# Swapping residues in an antibody Fv against a DUF4296 protein

The target, a DUF4296 domain-containing protein from Bacteroidota: MVRICFLCLFLLSIYSCKQKTQIPSNLLDEDKMVEIITQLEITQAYFKIKSVSPDSISSTNHYQKQQFDSIFKQHNISYEAFNNSLMYYASEPNKIMEIYSQVVVSLSEQQASFH

The starting Fv: VH: EVKLEESGGGLVQPGGSMKLSCAASGFIVGHVVMDWVRQSPEKGLEWVAEIAPKALKSAIHYAESVKGRFTVSRDDSKSSVYLQMNSLRAEDTGIYYCSGNFFAYWGQGTLVTVSA VL: QVVLTQSPGIMSASPGEKVTITCSASSSLNGVYWFQQKPGTSPKLWIYSTSNLASGVPARFRGSGSGTSYSLTISRMEAEDAATYYCQQMSVESITFGGGTKLEIK

Folding the sequences together gives this model.
Amino acid sequence: MVRICFLCLFLLSIYSCKQKTQIPSNLLDEDKMVEIITQLEITQAYFKIKSVSPDSISSTNHYQKQQFDSIFKQHNISYEAFNNSLMYYASEPNKIMEIYSQVVVSLSEQQASFH
Amino acid sequence: EVKLEESGGGLVQPGGSMKLSCAASGFIVGHVVMDWVRQSPEKGLEWVAEIAPKALKSAIHYAESVKGRFTVSRDDSKSSVYLQMNSLRAEDTGIYYCSGNFFAYWGQGTLVTVSA
Amino acid sequence: QVVLTQSPGIMSASPGEKVTITCSASSSLNGVYWFQQKPGTSPKLWIYSTSNLASGVPARFRGSGSGTSYSLTISRMEAEDAATYYCQQMSVESITFGGGTKLEIK
Repeated sequence: MVRICFLCLFLLSIYSCKQKTQIPSNLLDEDKMVEIITQLEITQAYFKIKSVSPDSISSTNHYQKQQFDSIFKQHNISYEAFNNSLMYYASEPNKIMEIYSQVVVSLSEQQASFH
Repeated sequence: EVKLEESGGGLVQPGGSMKLSCAASGFIVGHVVMDWVRQSPEKGLEWVAEIAPKALKSAIHYAESVKGRFTVSRDDSKSSVYLQMNSLRAEDTGIYYCSGNFFAYWGQGTLVTVSA
Repeated sequence: QVVLTQSPGIMSASPGEKVTITCSASSSLNGVYWFQQKPGTSPKLWIYSTSNLASGVPARFRGSGSGTSYSLTISRMEAEDAATYYCQQMSVESITFGGGTKLEIK
């Protein structure tokens, strides 16, 4: 316990410095993250509501993937750039909570009610 | 209060055209799924067309019976959805409903009669 | 295309009677929606995702089922429940309704 806690404190100190120098080169800003995540959540909700037969389940997954790919293409980013940005903000608890709270507001403003 | 109001129905000859309008209030039409559904004694309730939210690139789907003849569209600035119906047939006769948010909202319907 | 077959097509029930309306699908579904329609009015969403009552629907209504077999049940029939009930399925490219069940009060 103490050995692990000490190593964590040392690594957190180094990580804070490296975090400032290890920001992804294609970091998406918080507003862009909110926009993309909101679109992804609406897309997931839409395809969750669509009832499926066995054949329709396969078709629904295909359409969802196409829409996710289209969202990333619209923002001129890759999944990797989005995921790297998400991992960066997730390592910053206050930032990820800010992003999440804004996503909730954005979903509410769009009146995305999927029961 | 959510409201949907269809208009534009009436009598039309086979082969003719007609445009239906659906005026919405109490929500933003581009944020939810919008559908057209028709009803006749012969076929009961029949789904016609759907336009998805802007977040889904306003993806459009049609029933096979109307594909190539009907066009659904949405004008966000007028809070309206439209159904352009071309090459109308007798079997297109019915009450046409506008419906929104996965059928949680319904208008009163507008009657379309296709008869010589 | 998924075909939904409702049974019975027409039925009558006395006040207080238990009512069960069925909806059979030609292939397995993840759920159905139910709509109530009274003469001269548009359909109303009644039950969504198989078992969830829409806002304002009396607690005497219940939806259940899975796979190819679904039902709407009224624990005790009331005069205001007389209506036509439709089941519905939704896929990405196609939406279909059952033929309806007309429920009358005796």

The site was mostly helical. Heavy CDR-H2 lay against target I42, T43, Y46 and F47, while the light chain reached target K50 through P54, and Y63. Numbering is sequential along each chain, and binder residues are marked heavy or light. All structures and binding outcomes here were computed, not measured.

## Round 1: heavy P53->Q / heavy K57->I / light A54->N

In CDR-H2, heavy P53 had no steady contact and heavy K57 grazed target Q67, S70 and Q74. Light A54 in CDR-L2 had no regular partner. The variant was predicted to bind far worse than the start, which remained the incumbent. It could not be placed reliably, leaving no contacts to explain why.

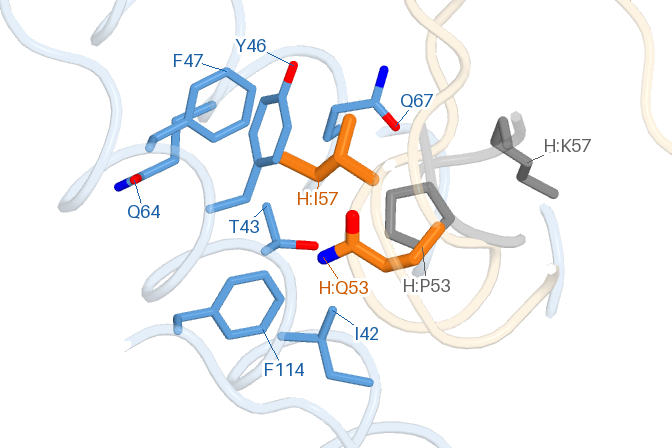
Heavy K57->I / heavy P53->Q overlaid on the earlier pose near target I42, Y46 and Q67, with old side chains gray, new ones orange and target residues blue. Each close-up shows one of several predicted models, with close polar atoms joined by dashes; the text counts only contacts that most of the models share.

## Round 2: heavy K57->I / heavy N101->D / light N30->Y

Heavy K57 only skimmed the target, and heavy N101 in CDR-H3 brushed target S113 and H115. Light N30 in CDR-L1 held target V52 through packing and a backbone-to-backbone hydrogen bond. The modelled interaction got much stronger, making this the incumbent.

Heavy I57 packed against target S70 and I71 and made a backbone hydrogen bond to Q67. Heavy D101 hydrogen-bonded to target F114 and H115, and heavy A55 to target Q39, though light E93 lost its bond to target Y63. Light Y30 kept the old contacts and spread across target S53, P54 and I57. Added nonpolar packing plausibly helped, but no swap was isolated.

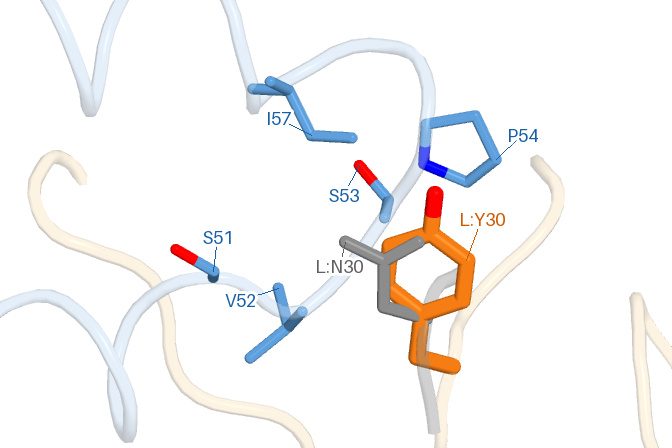
Light N30->Y beside target V52, S53, P54 and I57.

## Round 3: heavy F27->I / heavy Y105->L / light S27->R / light Y30->R

Heavy F27 (CDR-H1) and heavy Y105 (CDR-H3) lacked steady contacts, light S27 grazed target D55, and light Y30 covered the target's V52 loop. The set was expected to hurt and was dropped. Light R30 lay against target S51 without the backbone bond to V52, and the other new residues found no partners. Losing that hold on the loop probably contributed.

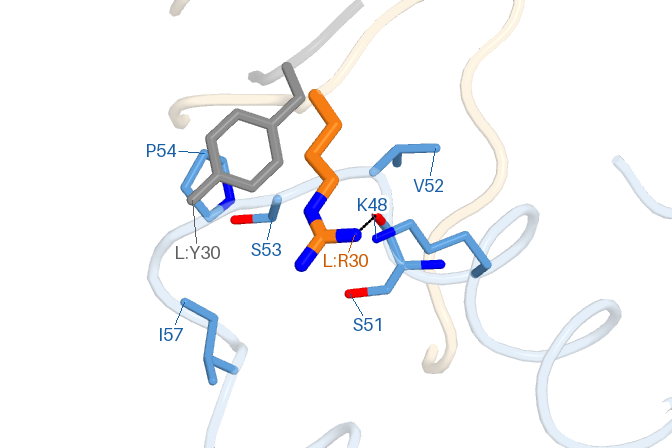
Light Y30->R near target S51, V52 and P54.

## Round 4: heavy L56->I / heavy F102->S / light S28->A / light S91->R

Heavy L56 (CDR-H2) nestled among target T43, Y46, F47 and Q67, and heavy F102 (CDR-H3) against target Y46 and I49. Light S28 brushed target S53 and P54, while light S91 (CDR-L3) made a backbone hydrogen bond to target K50. Predicted binding was far worse, so the incumbent stayed.

Heavy I56 traded target F47 and Q67 for I42, and heavy S102 hardly reached target I49. Light A28 met target P54, and light R91 met target S51 but lost the K50 bond. Several anchors seem to have gone at once.

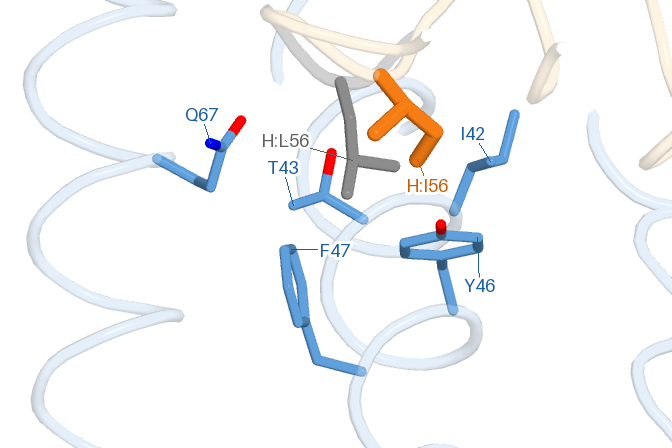
Heavy L56->I among target I42, T43, Y46, F47 and Q67.

## Round 5: heavy F102->I / heavy A104->M / light L29->V

Heavy F102 touched target Y46 and I49, heavy A104 rested on target H115, and light L29 grazed target V52 and S53. The modelled interaction got much weaker, and the swaps were discarded. Heavy M104 and light V29 preserved their contacts, but heavy I102 lost target Y46, as did heavy A52. Isoleucine may lack the reach of an aromatic ring here.

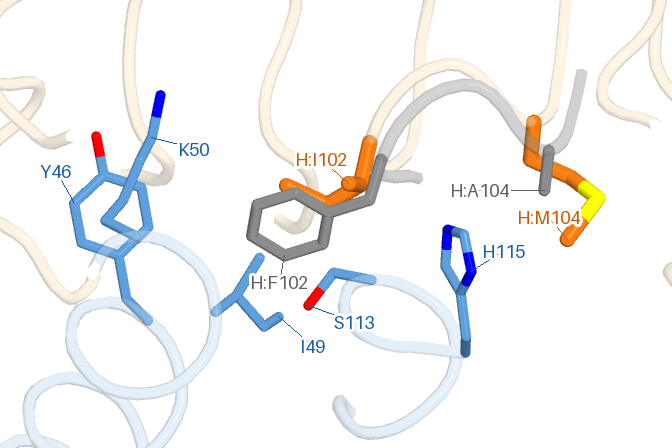
Heavy F102->I / heavy A104->M with target Y46, I49 and H115.

## Round 6: heavy F27->L / heavy A52->L / heavy A59->G / light V92->I

Heavy F27 had no steady partner. In CDR-H2, heavy A52 sat against target Y46 and heavy A59 skimmed target Q67. Light V92 in CDR-L3 fitted among target F47, K50 and Y63. The variant was predicted to bind far worse and was dropped. No dependable pose emerged, so crowding by heavy L52 or light I92 is only a guess.

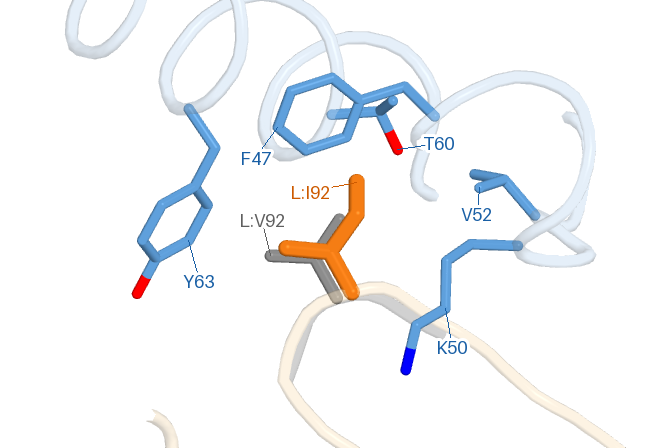
Light V92->I among target F47, K50, T60 and Y63.

## Round 7: light Y30->M

Light Y30 spanned target V52, S53, P54 and I57. Predicted binding was about the same, and tyrosine stayed. Methionine lost target I57 but kept the other packing and the backbone bond, suggesting that the ring itself was dispensable.

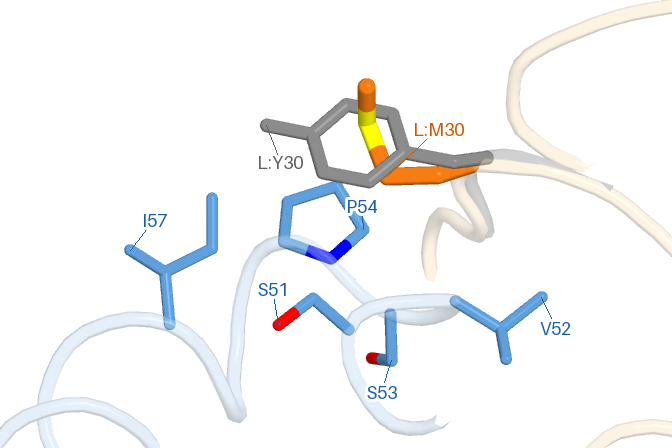
Light Y30->M alongside target V52, S53, P54 and I57.

## Round 8: heavy H31->N

Heavy H31 in CDR-H1 leaned on target Q110. The swap was expected to hurt and was not kept. Asparagine retained that contact and even added a backbone hydrogen bond to target S113. However, heavy A52 lost target Y46, heavy L56 lost target F47, and the bond to target Q67 moved from heavy I57 to heavy L56. Rounds 3 and 5 showed this pattern too, so the cost may have come indirectly through CDR-H2.

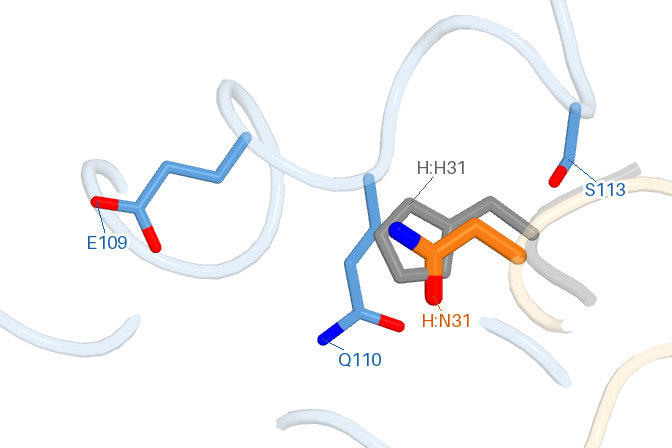
Heavy H31->N near target E109, Q110 and S113.

## Round 9: heavy D101->Y / light G31->L / light S91->D

Heavy D101 hydrogen-bonded to target F114 and H115, light G31 in CDR-L1 grazed target V52, and light S91 bonded to target K50. The modelled interaction got far weaker, leaving the incumbent in place. Without a reliable pose, added bulk and altered charge both remained possible causes.

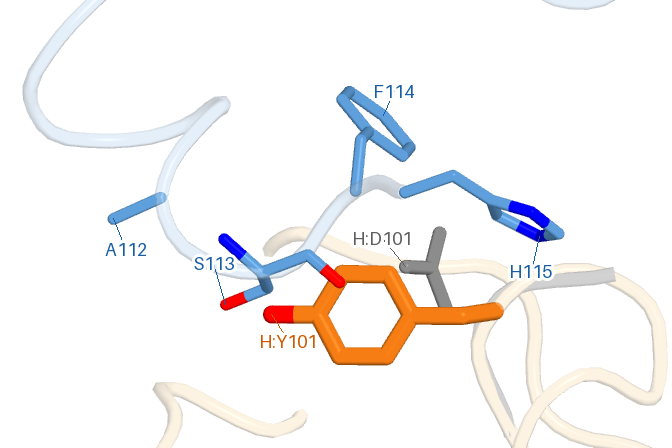
Heavy D101->Y overlaid on the earlier pose beside target F114 and H115.

## Round 10: heavy I28->T / heavy P53->Q / light V32->M / light Q89->L

Heavy I28 (CDR-H1) and light V32 (CDR-L1) had no lasting contacts. Heavy P53 brushed target I42 and Y46, and light Q89 (CDR-L3) brushed target V52. This variant was predicted to bind better and became the incumbent.

Heavy Q53 now packed against target I42 and light L89 against target V52, while the other new residues stayed out of contact. Light M90 gained target I49, light V92 gained target T60, and light E93 recovered its bond to target Y63, though light Y30 lost target I57. Fuller coverage of nonpolar side chains was a plausible cause. With both heavy swaps from round 1 now accepted, that earlier loss pointed to light A54->N or to the combination.

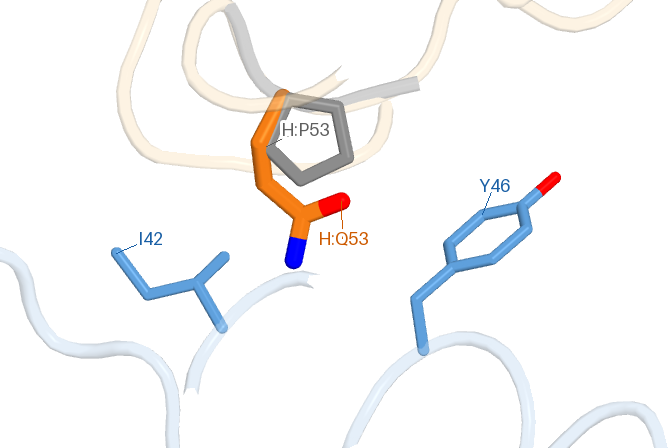
Heavy P53->Q next to target I42 and Y46.

## Round 11: heavy F102->Y / light L29->K / light V92->I

Heavy F102 contacted target Y46, I49 and F114, light L29 skimmed target V52 and S53, and light V92 met target F47, K50, T60 and Y63. The set was expected to hurt badly and was dropped. The pose moved, putting heavy Y102 on target F47 and leaving both new light residues without steady contacts. Even an extra hydroxyl or methyl may have been too much for these snug positions.

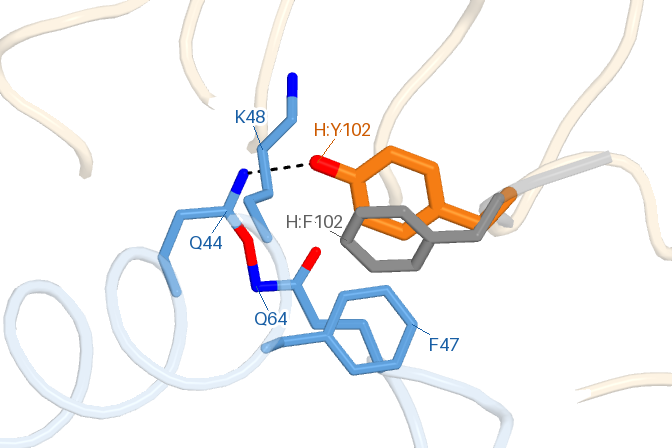
Heavy F102->Y near target Q44, F47 and K48, with the old binder overlaid on the new pose.

## Round 12: light S51->N

Light S51 in CDR-L2 had no regular target contact. The modelled interaction was essentially unchanged, so serine stayed. Asparagine found no partner either, consistent with a position outside the interface.

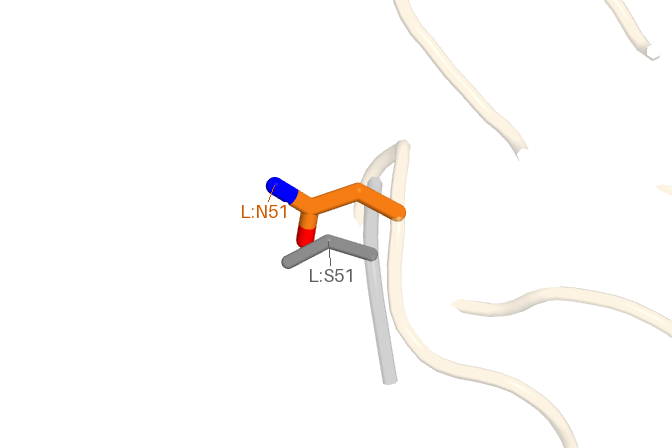
Light S51->N, with no target residue close enough to draw.

## Round 13: heavy A55->E

Heavy A55 in CDR-H2 sat against target Q39 and I42, with a backbone hydrogen bond to Q39. The variant was predicted to bind far worse and was discarded. It had no trustworthy pose, but a long, charged side chain probably could not fit where a methyl had met the helix.

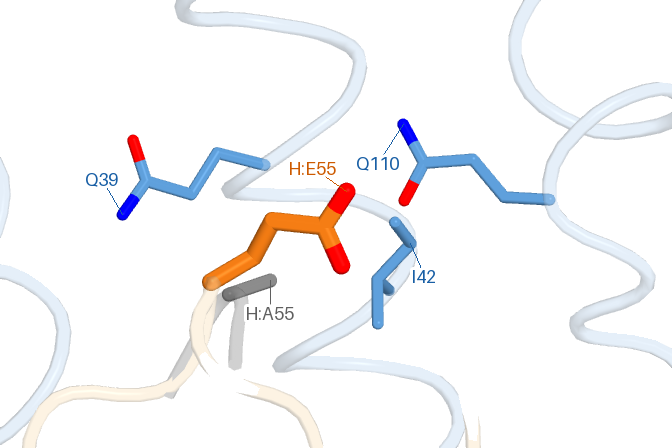
Heavy A55->E overlaid on the earlier pose near target Q39, I42 and Q110.

## Round 14: light G31->T

Light G31 had no steady contact in the incumbent. The swap was expected to help and was carried forward. Threonine packed against target V52, and neighbouring light Y30 regained target I57. A small branched side chain likely filled space that glycine had left empty, and may also have steadied the loop.

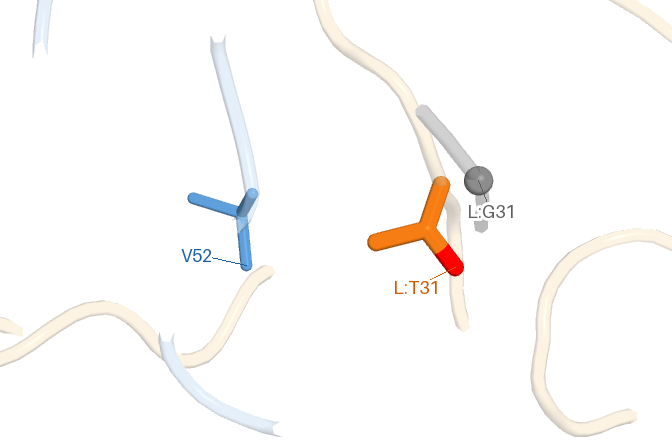
Light G31->T beside target V52.

## Round 15: heavy G26->F / heavy A52->G / heavy Q53->S

Heavy G26 in CDR-H1 lacked a partner, heavy A52 touched target Y46, and heavy Q53 touched target I42. The modelled interaction got weaker, and the incumbent held. Heavy F26 added no contact, heavy G52 lost target Y46, and heavy S53 scarcely reached target I42. Trimming these CDR-H2 side chains probably removed useful packing.

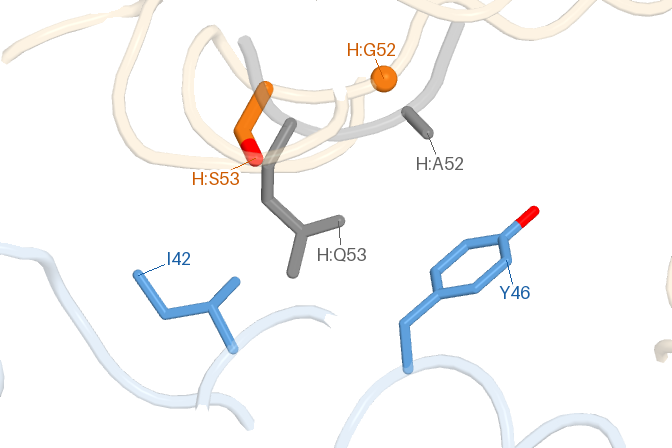
Heavy Q53->S / heavy A52->G with target I42 and Y46.

## Round 16: heavy T28->V / heavy D101->P / heavy F102->Q

Neither heavy T28 nor, by now, heavy D101 held a steady contact, while heavy F102 lay on target Y46 and I49. Predicted binding was far worse, and nothing was kept. No reliable pose resulted. Losing the ring or constraining CDR-H3 with proline could each have been responsible.

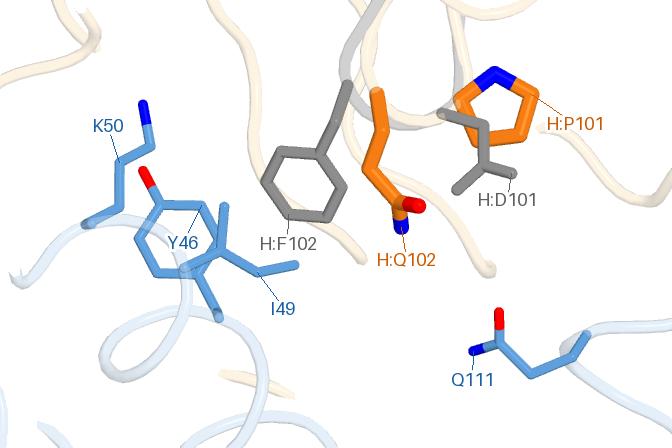
Heavy F102->Q / heavy D101->P overlaid on the earlier pose near target Y46, I49 and Q111.

## Round 17: heavy A52->Y / light S27->K / light S91->W

Heavy A52 rested on target Y46, light S27 grazed target D55, and light S91 bonded to target K50. These swaps were expected to hurt severely and were dropped. The complex could not be modelled with confidence, though large rings at two small, central positions plausibly caused clashes.

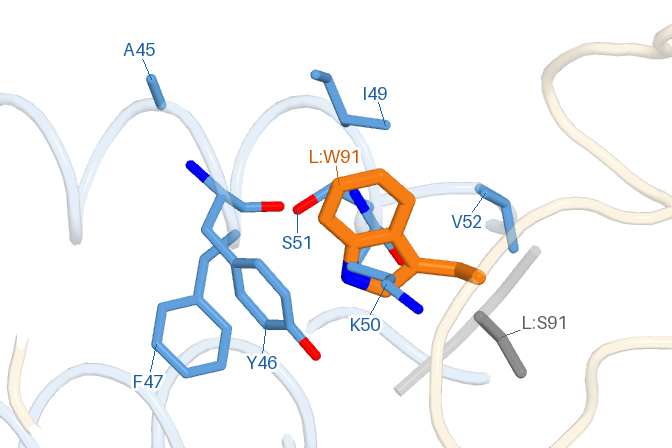
Light S91->W overlaid on the earlier pose among target Y46, I49 and K50.

## Round 18: heavy F27->Y

Heavy F27 only brushed target F114. The modelled interaction got much weaker, so phenylalanine stayed. Tyrosine made no steady contact, the pose moved, and heavy L56 lost target Q67. So faint an original contact does not explain the drop, but perhaps the hydroxyl disturbed CDR-H1's own packing.

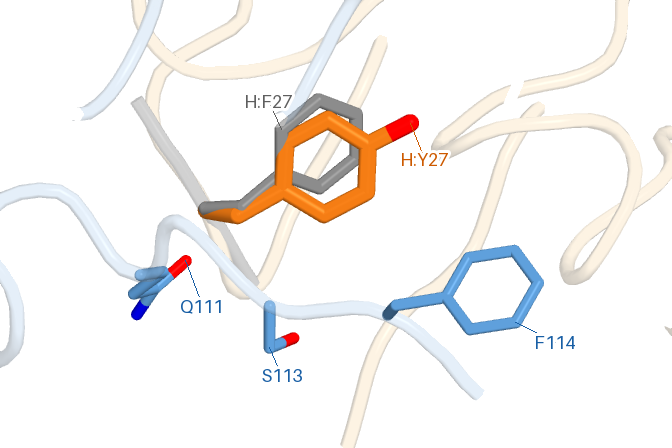
Heavy F27->Y near target Q111, S113 and F114.

## The resulting design

The best design combined the swaps of rounds 2, 10 and 14. It had a confidently modelled interface and was predicted to bind far better than the start.

Its sequence: VH: EVKLEESGGGLVQPGGSMKLSCAASGFTVGHVVMDWVRQSPEKGLEWVAEIAQKALISAIHYAESVKGRFTVSRDDSKSSVYLQMNSLRAEDTGIYYCSGDFFAYWGQGTLVTVSA VL: QVVLTQSPGIMSASPGEKVTITCSASSSLYTMYWFQQKPGTSPKLWIYSTSNLASGVPARFRGSGSGTSYSLTISRMEAEDAATYYCQLMSVESITFGGGTKLEIK

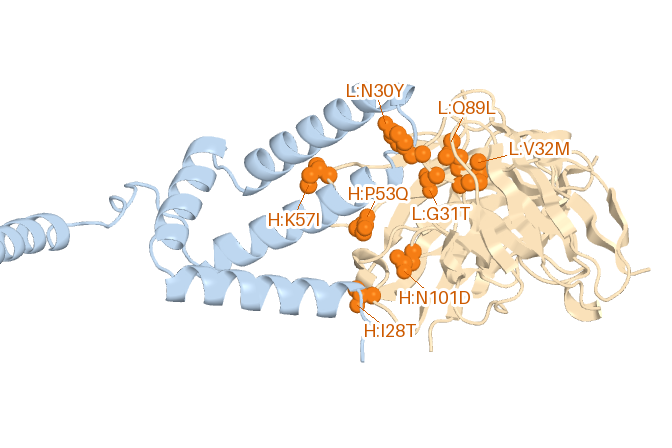
The whole final complex, target pale blue and binder pale orange, with side chains that differ from the start as orange spheres.

## What this target wants

The predictions favored close packing around target Y46, F47 and I49, supplied by heavy V33, heavy L56, heavy F102 and light V92. Heavy E50, never swapped, added a hydrogen bond to target Y46 and a salt bridge to target K50. Small residues were favored at heavy A52, heavy A55 and light S91, where the binder approached closely.

Predicted gains came with more packing around that core: heavy Q53 on target I42, heavy I57 on target S70 and I71, and light Y30, T31 and L89 around target V52. Only light T31 was shown to help on its own. Light position 30 did best with a large uncharged residue, tyrosine or methionine, that kept the backbone bond to target V52.

The predictions argued against glutamate at heavy 55, tyrosine at heavy 27 and asparagine at heavy 31, each tested alone. Every variant that replaced heavy F102 or enlarged heavy A52, light S91 or light V92 was also predicted to bind far worse, although those swaps always came with others.